# Side-chain swaps in a minibinder for ALG13

The target is UDP-N-acetylglucosamine transferase subunit ALG13, from Bacillaceae.

Target sequence: MIIQKEIEIMVQHIIRELIVEFGKCETEAKELIKKSGAVKSLMEDPIGFHESPYHWALSILTDADDLETLEKYLSQQ

Starting binder: MTEAERLEAAHRAVQRYFAIFDSGEWKRMTRADLEELRAQVEQLKSDMSGHPFIVFHADFLLTLIRLALERL

Here is the predicted structure of the unmutated complex.
Amino acid sequence: MIIQKEIEIMVQHIIRELIVEFGKCETEAKELIKKSGAVKSLMEDPIGFHESPYHWALSILTDADDLETLEKYLSQQ
Amino acid sequence: MTEAERLEAAHRAVQRYFAIFDSGEWKRMTRADLEELRAQVEQLKSDMSGHPFIVFHADFLLTLIRLALERL
Repeated sequence: MIIQKEIEIMVQHIIRELIVEFGKCETEAKELIKKSGAVKSLMEDPIGFHESPYHWALSILTDADDLETLEKYLSQQ
Repeated sequence: MTEAERLEAAHRAVQRYFAIFDSGEWKRMTRADLEELRAQVEQLKSDMSGHPFIVFHADFLLTLIRLALERL
């Protein structure tokens, strides 16, 4: 299995969620993912590939301390 | 129980906790219910401290529970 390719695919899905669902631009989405350590987590703990990109996006936003976006998420539920 | 089985069970628990927030069910929970949920997620995080995937998502869930408690 080519784990680098699997990570790239997951990262693209997470970027899409951050843009579409959470209103980030592509540059910001890439920086959020980079700072979060999500790639390292996927490399070290492959069970993370079984988690939805949507929940990855929420966890990444929490790691970035983006409470405003999280509060909007809770208000819209 | 093997470590792999522990990890799978923990992942299913994380998914159940996500669903409480995805569905809006947290709005129907009492303060006591949310405090119990917080205790469950804290216990899960402690039990799975060697698994960064679980810890990462547990921290997210703990933040959501805190925000939910502030809204009650």

Every structure here, and every verdict on whether binding rises, falls or holds, is computed rather than measured.

## Step 1: Asp22 and Phe53

Q: What happens when the binder has phenylalanine in place of Asp22 and histidine in place of Phe53?

A: Predicted affinity is far lower, so the start remains the best design so far. Asp22 had hydrogen bonds to target His55 and Tyr73, while Phe53 lay against target Asp45, Ile47, Gly48, Glu51 and Trp56. The altered binder cannot be placed reliably, and neither swap can be blamed alone.

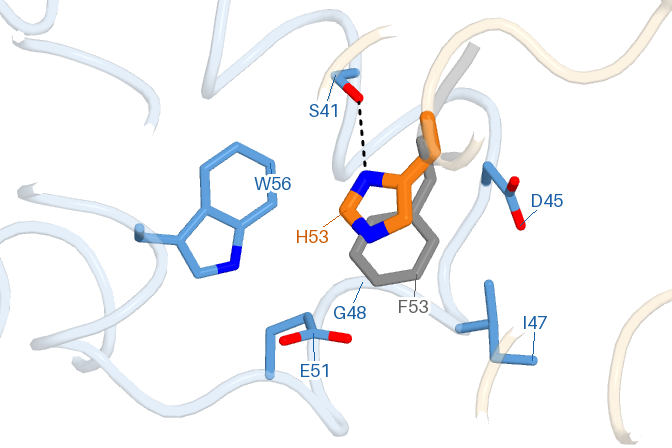
Histidine (orange) in place of Phe53 (gray), with target residues including Asp45, Ile47 and Trp56 in blue. The close-ups each come from a single predicted structure, whose polar contacts are dashed; the description keeps to bonds found in a majority of the models.

## Step 2: His11 and Phe60

Q: How about arginine in place of His11 and isoleucine in place of Phe60?

A: Computed binding goes down, and both are dropped. Arg11 loses histidine's contact with target His50 and its hydrogen bond to Glu51. Ile60 no longer reaches target Leu58, and its branching near the backbone may suit the helix poorly.

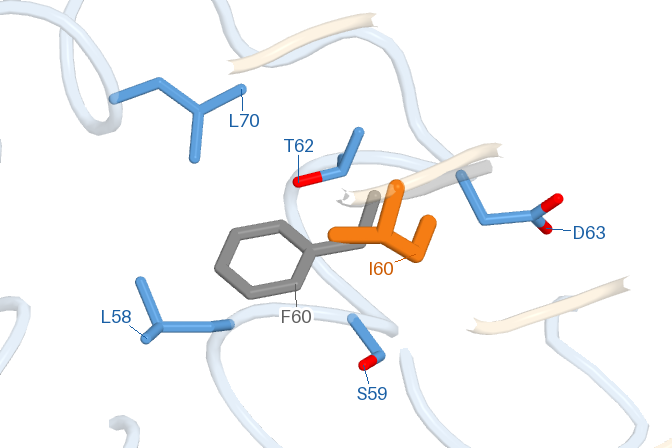
Isoleucine in place of Phe60, by target Leu58, Ser59 and Thr62.

## Step 3: Phe60

Q: What does leucine in place of Phe60 do?

A: Predicted binding is improved, and Leu60 is carried forward. Like phenylalanine, it touches target Leu58, Ser59 and Thr62, so the contacts don't explain the gain. Perhaps a smaller, helix-friendly residue fits more easily.

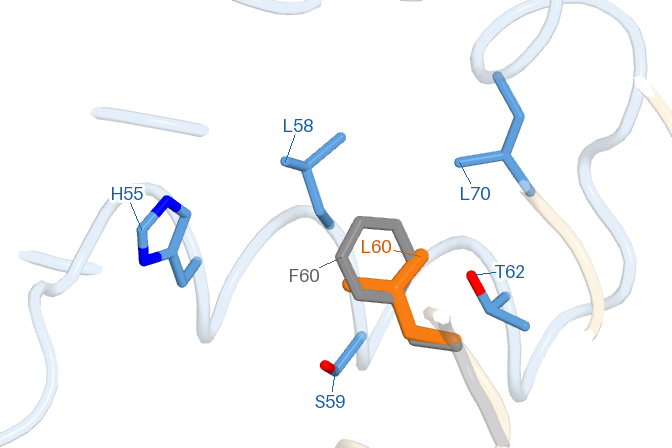
Leucine in place of Phe60, by target Leu58, Ser59 and Thr62.

## Step 4: Phe53 and Leu67

Q: How does the binder fare with glutamine in place of Phe53 and tyrosine in place of Leu67?

A: It is far inferior by the score and is discarded. Phe53 had covered the patch around target Ile47 and Trp56, and Leu67 had rested against target Glu71 and Leu74. With no dependable model of the new complex, the cause stays open.

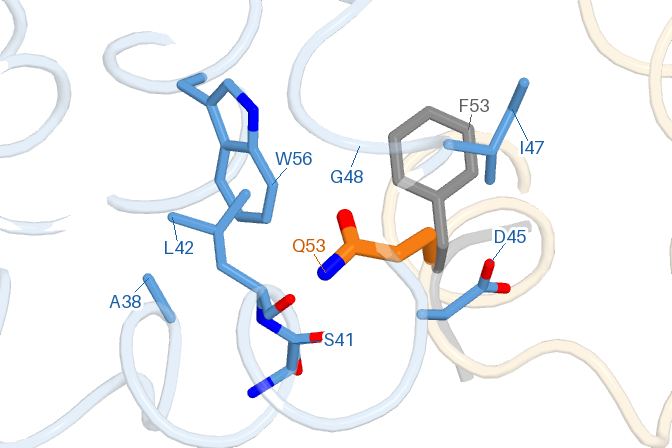
Glutamine in place of Phe53, near target Asp45, Ile47 and Trp56.

## Step 5: Phe18

Q: What comes of histidine in place of Phe18?

A: Predicted binding is essentially unchanged, so Phe18 stays. The smaller, more polar ring in the first helix keeps target His55 but lets go of Glu51. Binder His57 picks up that contact, possibly compensating.

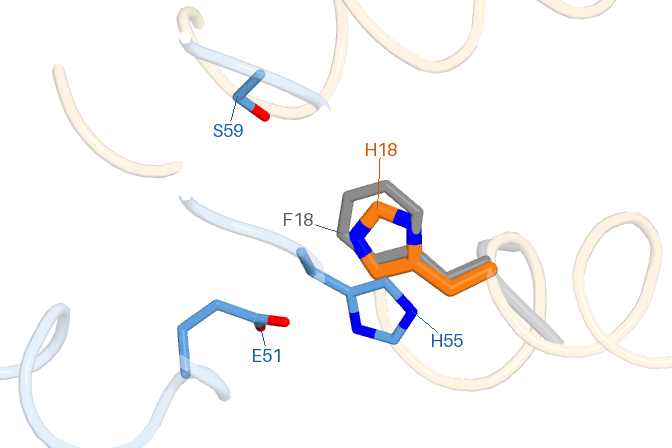
Histidine in place of Phe18, near target Glu51 and His55.

## Step 6: Val14 and Trp26

Q: What about isoleucine in place of Val14 and phenylalanine in place of Trp26?

A: Predicted affinity is much higher, and both join the best design so far. Position 14 only grazes target Glu51 either way. In the loop, Phe26 keeps target Leu74 and adds Gln77, while binder Arg71 gains a salt bridge to target Glu71. The smaller ring may settle better against the target's tail, though neither swap is tested alone.

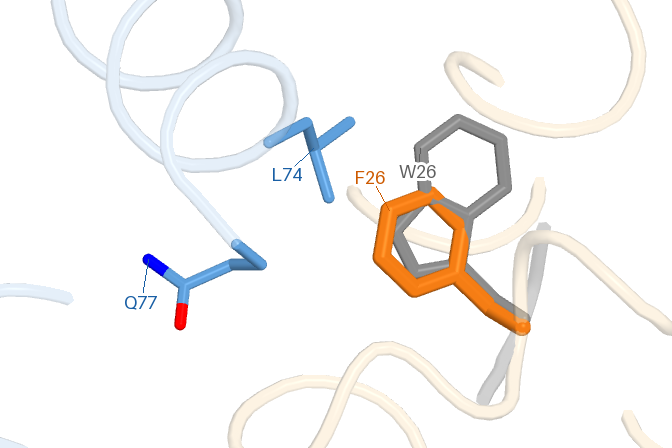
Phenylalanine in place of Trp26, beside target Leu74 and Gln77.

## Step 7: Arg71

Q: What is the effect of serine in place of Arg71?

A: Computed binding holds about level, and Arg71 is retained. Short serine gives up the salt bridge to target Glu71, the contact with Leu74 and the hydrogen bond to Ser75. These links at the binder's end apparently add little.

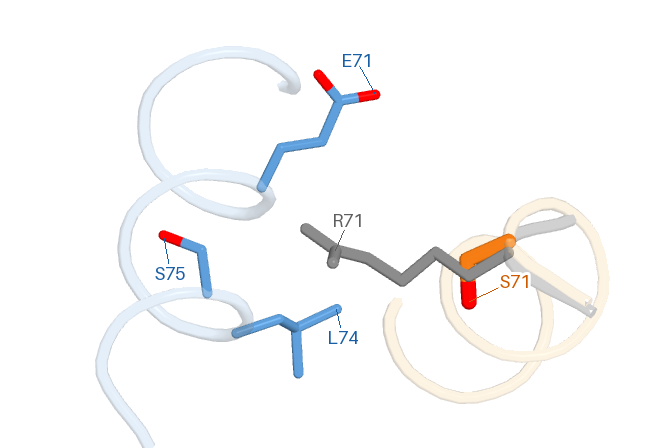
Serine in place of Arg71, near target Glu71, Leu74 and Ser75.

## Step 8: Leu7

Q: And tyrosine in place of Leu7?

A: Predicted affinity is about the same, so Leu7 remains. Tyrosine keeps the contact with target Ile47 and adds a hydrogen bond to Asp45, which may merely replace bonds to water.

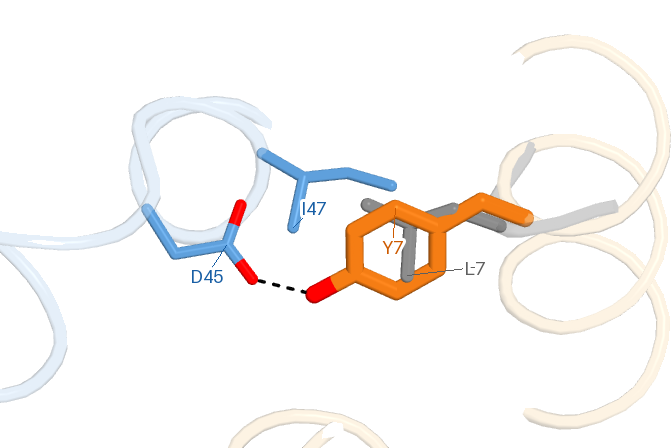
Tyrosine in place of Leu7, beside target Asp45 and Ile47.

## Step 9: Phe21 and Phe26

Q: What follows from aspartate in place of Phe21 and tryptophan in place of Phe26?

A: Predicted binding is sharply reduced, and neither is kept. Phe21 had covered target Tyr73 and Leu74. Asp21 hydrogen-bonds to Tyr73 but leaves Leu74, Trp26 finds no stable partner, and binder Asp22 loses its bonds to Tyr73. Stripping nonpolar cover from this patch is a plausible cause.

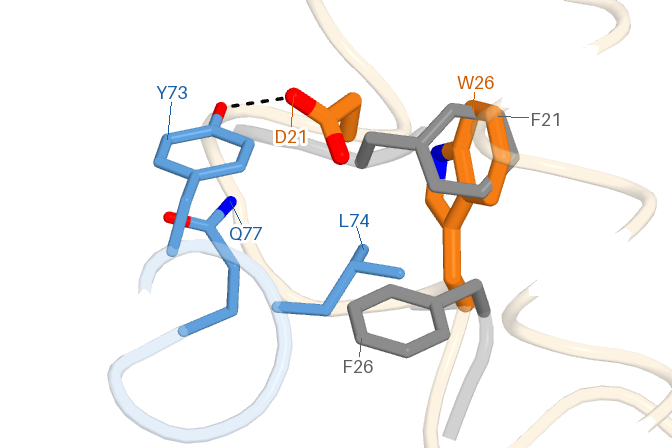
Aspartate in place of Phe21 and tryptophan in place of Phe26, near target Tyr73, Leu74 and Gln77.

## Step 10: Phe18 and Phe56

Q: How about tryptophan in place of Phe18 and isoleucine in place of Phe56?

A: Computed binding goes down steeply, so both phenylalanines stay. Trp18 still touches target Glu51 and His55. Phe56 had spanned target Ser36, Trp56, Ser59, Ile60 and Asp63, whereas isoleucine only brushes Ser41 and Ser59. Losing that broad ring seems the likelier cause, though the pairing leaves it unproven.

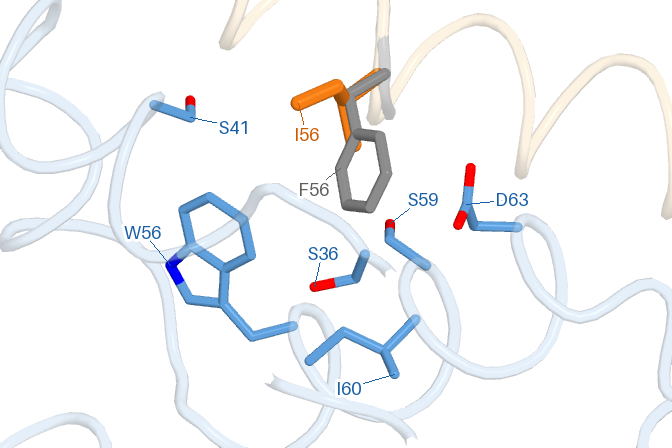
Isoleucine in place of Phe56, near target Trp56, Ser59 and Ile60.

## Step 11: Leu60

Q: What does glycine in place of Leu60 do?

A: The result is superior by the score, and Gly60 is adopted. Leucine's packing on target Leu58, Ser59 and Thr62 dwindles to a light touch on the last two. However, binder Phe18 now reaches Leu58, and Phe21 and Asp22 gain backbone hydrogen bonds to target Gln77. Removing bulk may let the binder reseat itself.

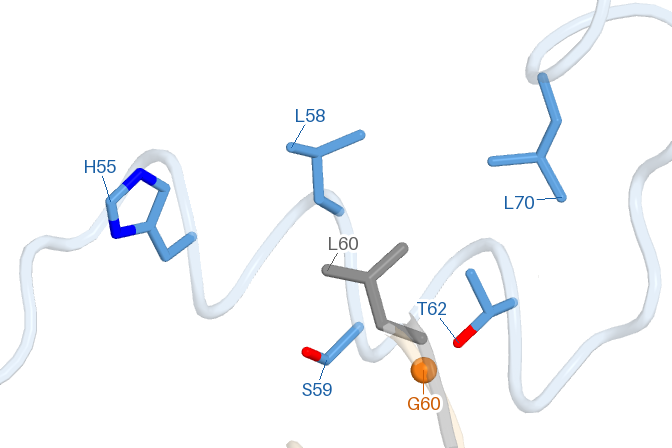
Glycine in place of Leu60, by target Leu58, Ser59 and Thr62.

## Step 12: His57

Q: What happens with aspartate in place of His57?

A: Predicted affinity barely moves, and His57 stays. Aspartate loses the ring's contact with target Trp56 and brings negative charge near Glu51, but preserves a hydrogen bond to Ser59, which may suffice.

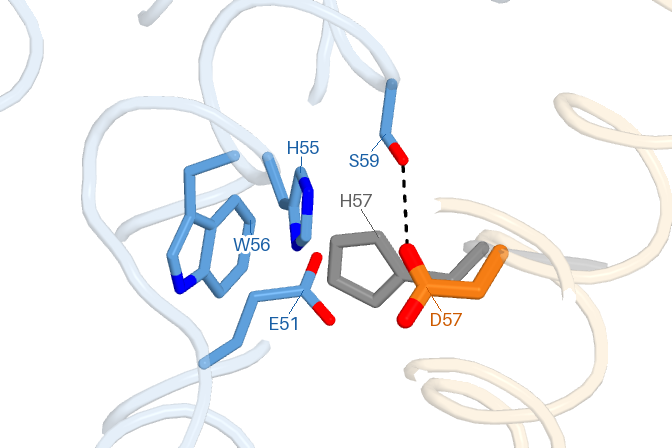
Aspartate in place of His57, near target Glu51, Trp56 and Ser59.

## Step 13: Phe26 and Gly60

Q: What about tryptophan in place of Phe26 and phenylalanine in place of Gly60?

A: Predicted affinity is far lower, and the pair is rejected. Trp26 keeps target Leu74 but loses Gln77. Phe60 takes target Leu58 back from Phe18, and the backbone bonds from Phe21 and Asp22 to Gln77 vanish. Ile14 is still present, so it seems unable to sustain the earlier gains alone.

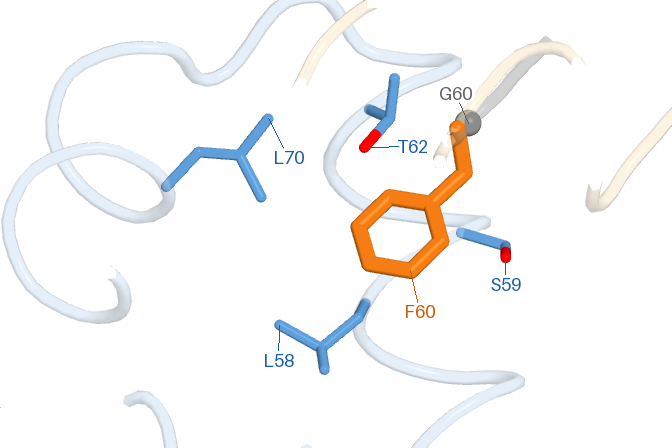
Phenylalanine in place of Gly60, by target Leu58, Ser59 and Thr62.

## Step 14: Gly60

Q: How does alanine in place of Gly60 compare?

A: The two are comparable by the score, and Gly60 remains. The added methyl rests against target Ser59 and Thr62, which glycine only skims, suggesting room for a small side chain.

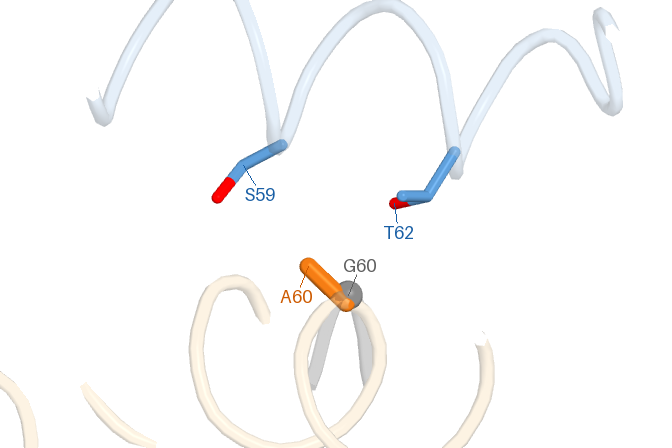
Alanine in place of Gly60, by target Ser59 and Thr62.

## Step 15: Glu8 and Lys27

Q: What comes of isoleucine in place of Glu8 and leucine in place of Lys27?

A: Predicted binding is roughly unchanged, and neither is adopted. Ile8 makes less contact with target Ile47, and leucine cannot reproduce lysine's hydrogen bonds to the backbone of target Ser75 and Gln77. Those interactions look dispensable.

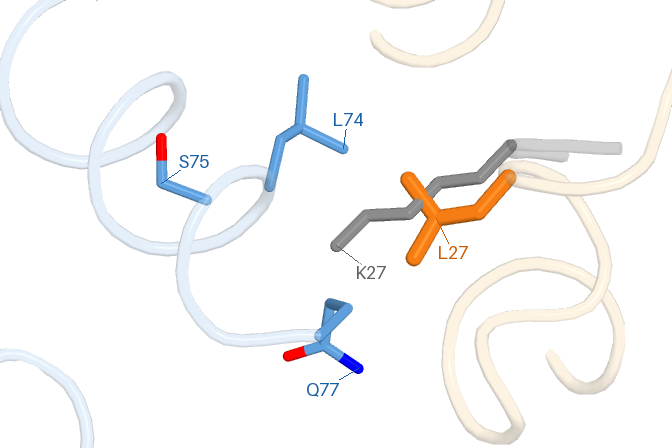
Leucine in place of Lys27, near target Ser75 and Gln77.

## Step 16: Gly60

Q: And arginine in place of Gly60?

A: Computed binding goes down sharply, so glycine stays. Arginine presses on target Ser59 and Thr62 and forms a salt bridge with Asp63, but binder Phe56 loses target Ser36 and Ile60. Crowding and the cost of burying charge may outweigh the new bridge.

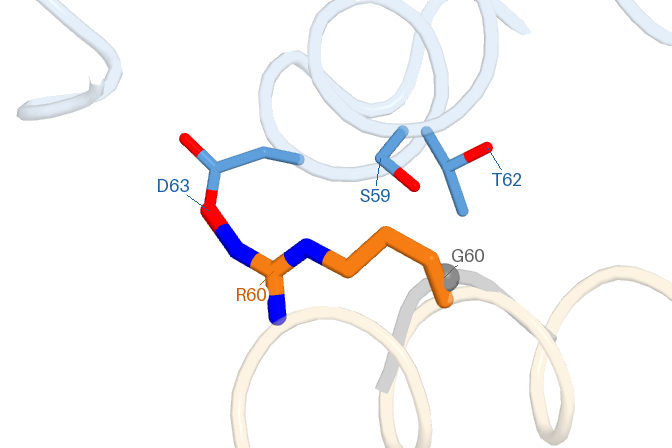
Arginine in place of Gly60, by target Ser59, Thr62 and Asp63.

## Step 17: His11 and Phe53

Q: What happens with arginine in place of His11 and threonine in place of Phe53?

A: Predicted affinity is similar, and the best design so far stands. Both positions lose target Glu51. Threonine keeps the ring's other partners and adds hydrogen bonds to target Ser41 and Asp45, perhaps offsetting its smaller surface.

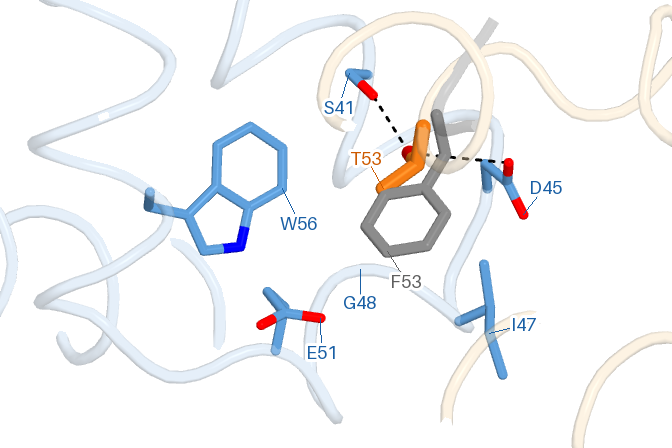
Threonine in place of Phe53, near target Ser41, Asp45 and Trp56.

## Step 18: His11

Q: What does arginine in place of His11 do alone?

A: Computed binding stays about level, and His11 is retained. Arginine keeps target Ile47 but loses His50 and Glu51. This tolerance points to Ile60 as the trouble in step 2, although the surrounding design has since changed.

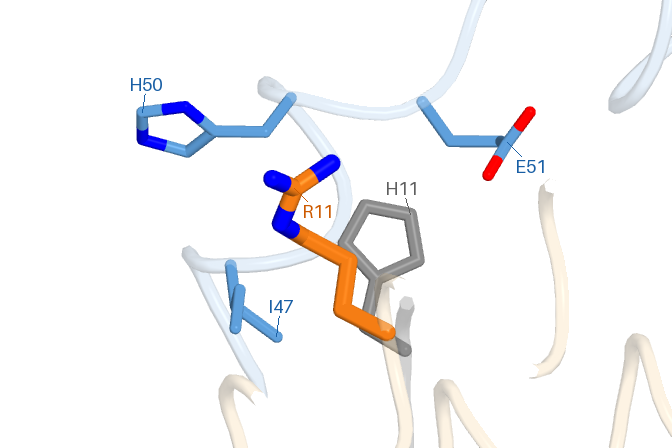
Arginine in place of His11, near target Ile47, His50 and Glu51.

## The overall best design

The best design has isoleucine in place of Val14, phenylalanine in place of Trp26 and glycine in place of Phe60. Its predicted affinity is far higher than the start's, and its interface is modelled with confidence.

Final binder: MTEAERLEAAHRAIQRYFAIFDSGEFKRMTRADLEELRAQVEQLKSDMSGHPFIVFHADGLLTLIRLALERL

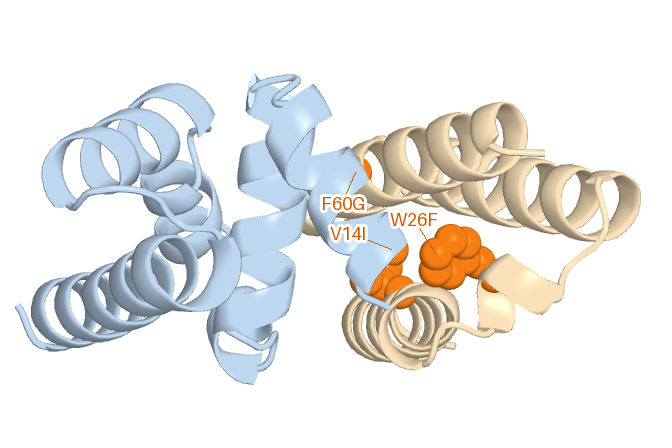
The final complex, with the target pale blue, the binder pale orange and side chains that differ from the start as orange spheres.

## What this target wants

The predictions favor nonpolar rings at several binder positions: Phe56 against target Trp56 and Ile60, Phe21 against Tyr73 and Leu74, and Phe26 against Leu74 and Gln77. They disfavor binders with Ile56, Asp21 or Trp26, though that evidence comes from paired swaps.

The clearest preference is for glycine or alanine at binder position 60, facing target Ser59 and Thr62. Leucine does less well, and phenylalanine, arginine and probably isoleucine are best avoided.

Binder position 53 covers target Ile47 and Trp56 with either phenylalanine or threonine, while histidine and glutamine appear only in pairs that fare badly. Positions 7, 11, 18, 57 and 71 each tolerate a swap. Overall, the predictions reward a comfortable fit more than an extra hydrogen bond or salt bridge.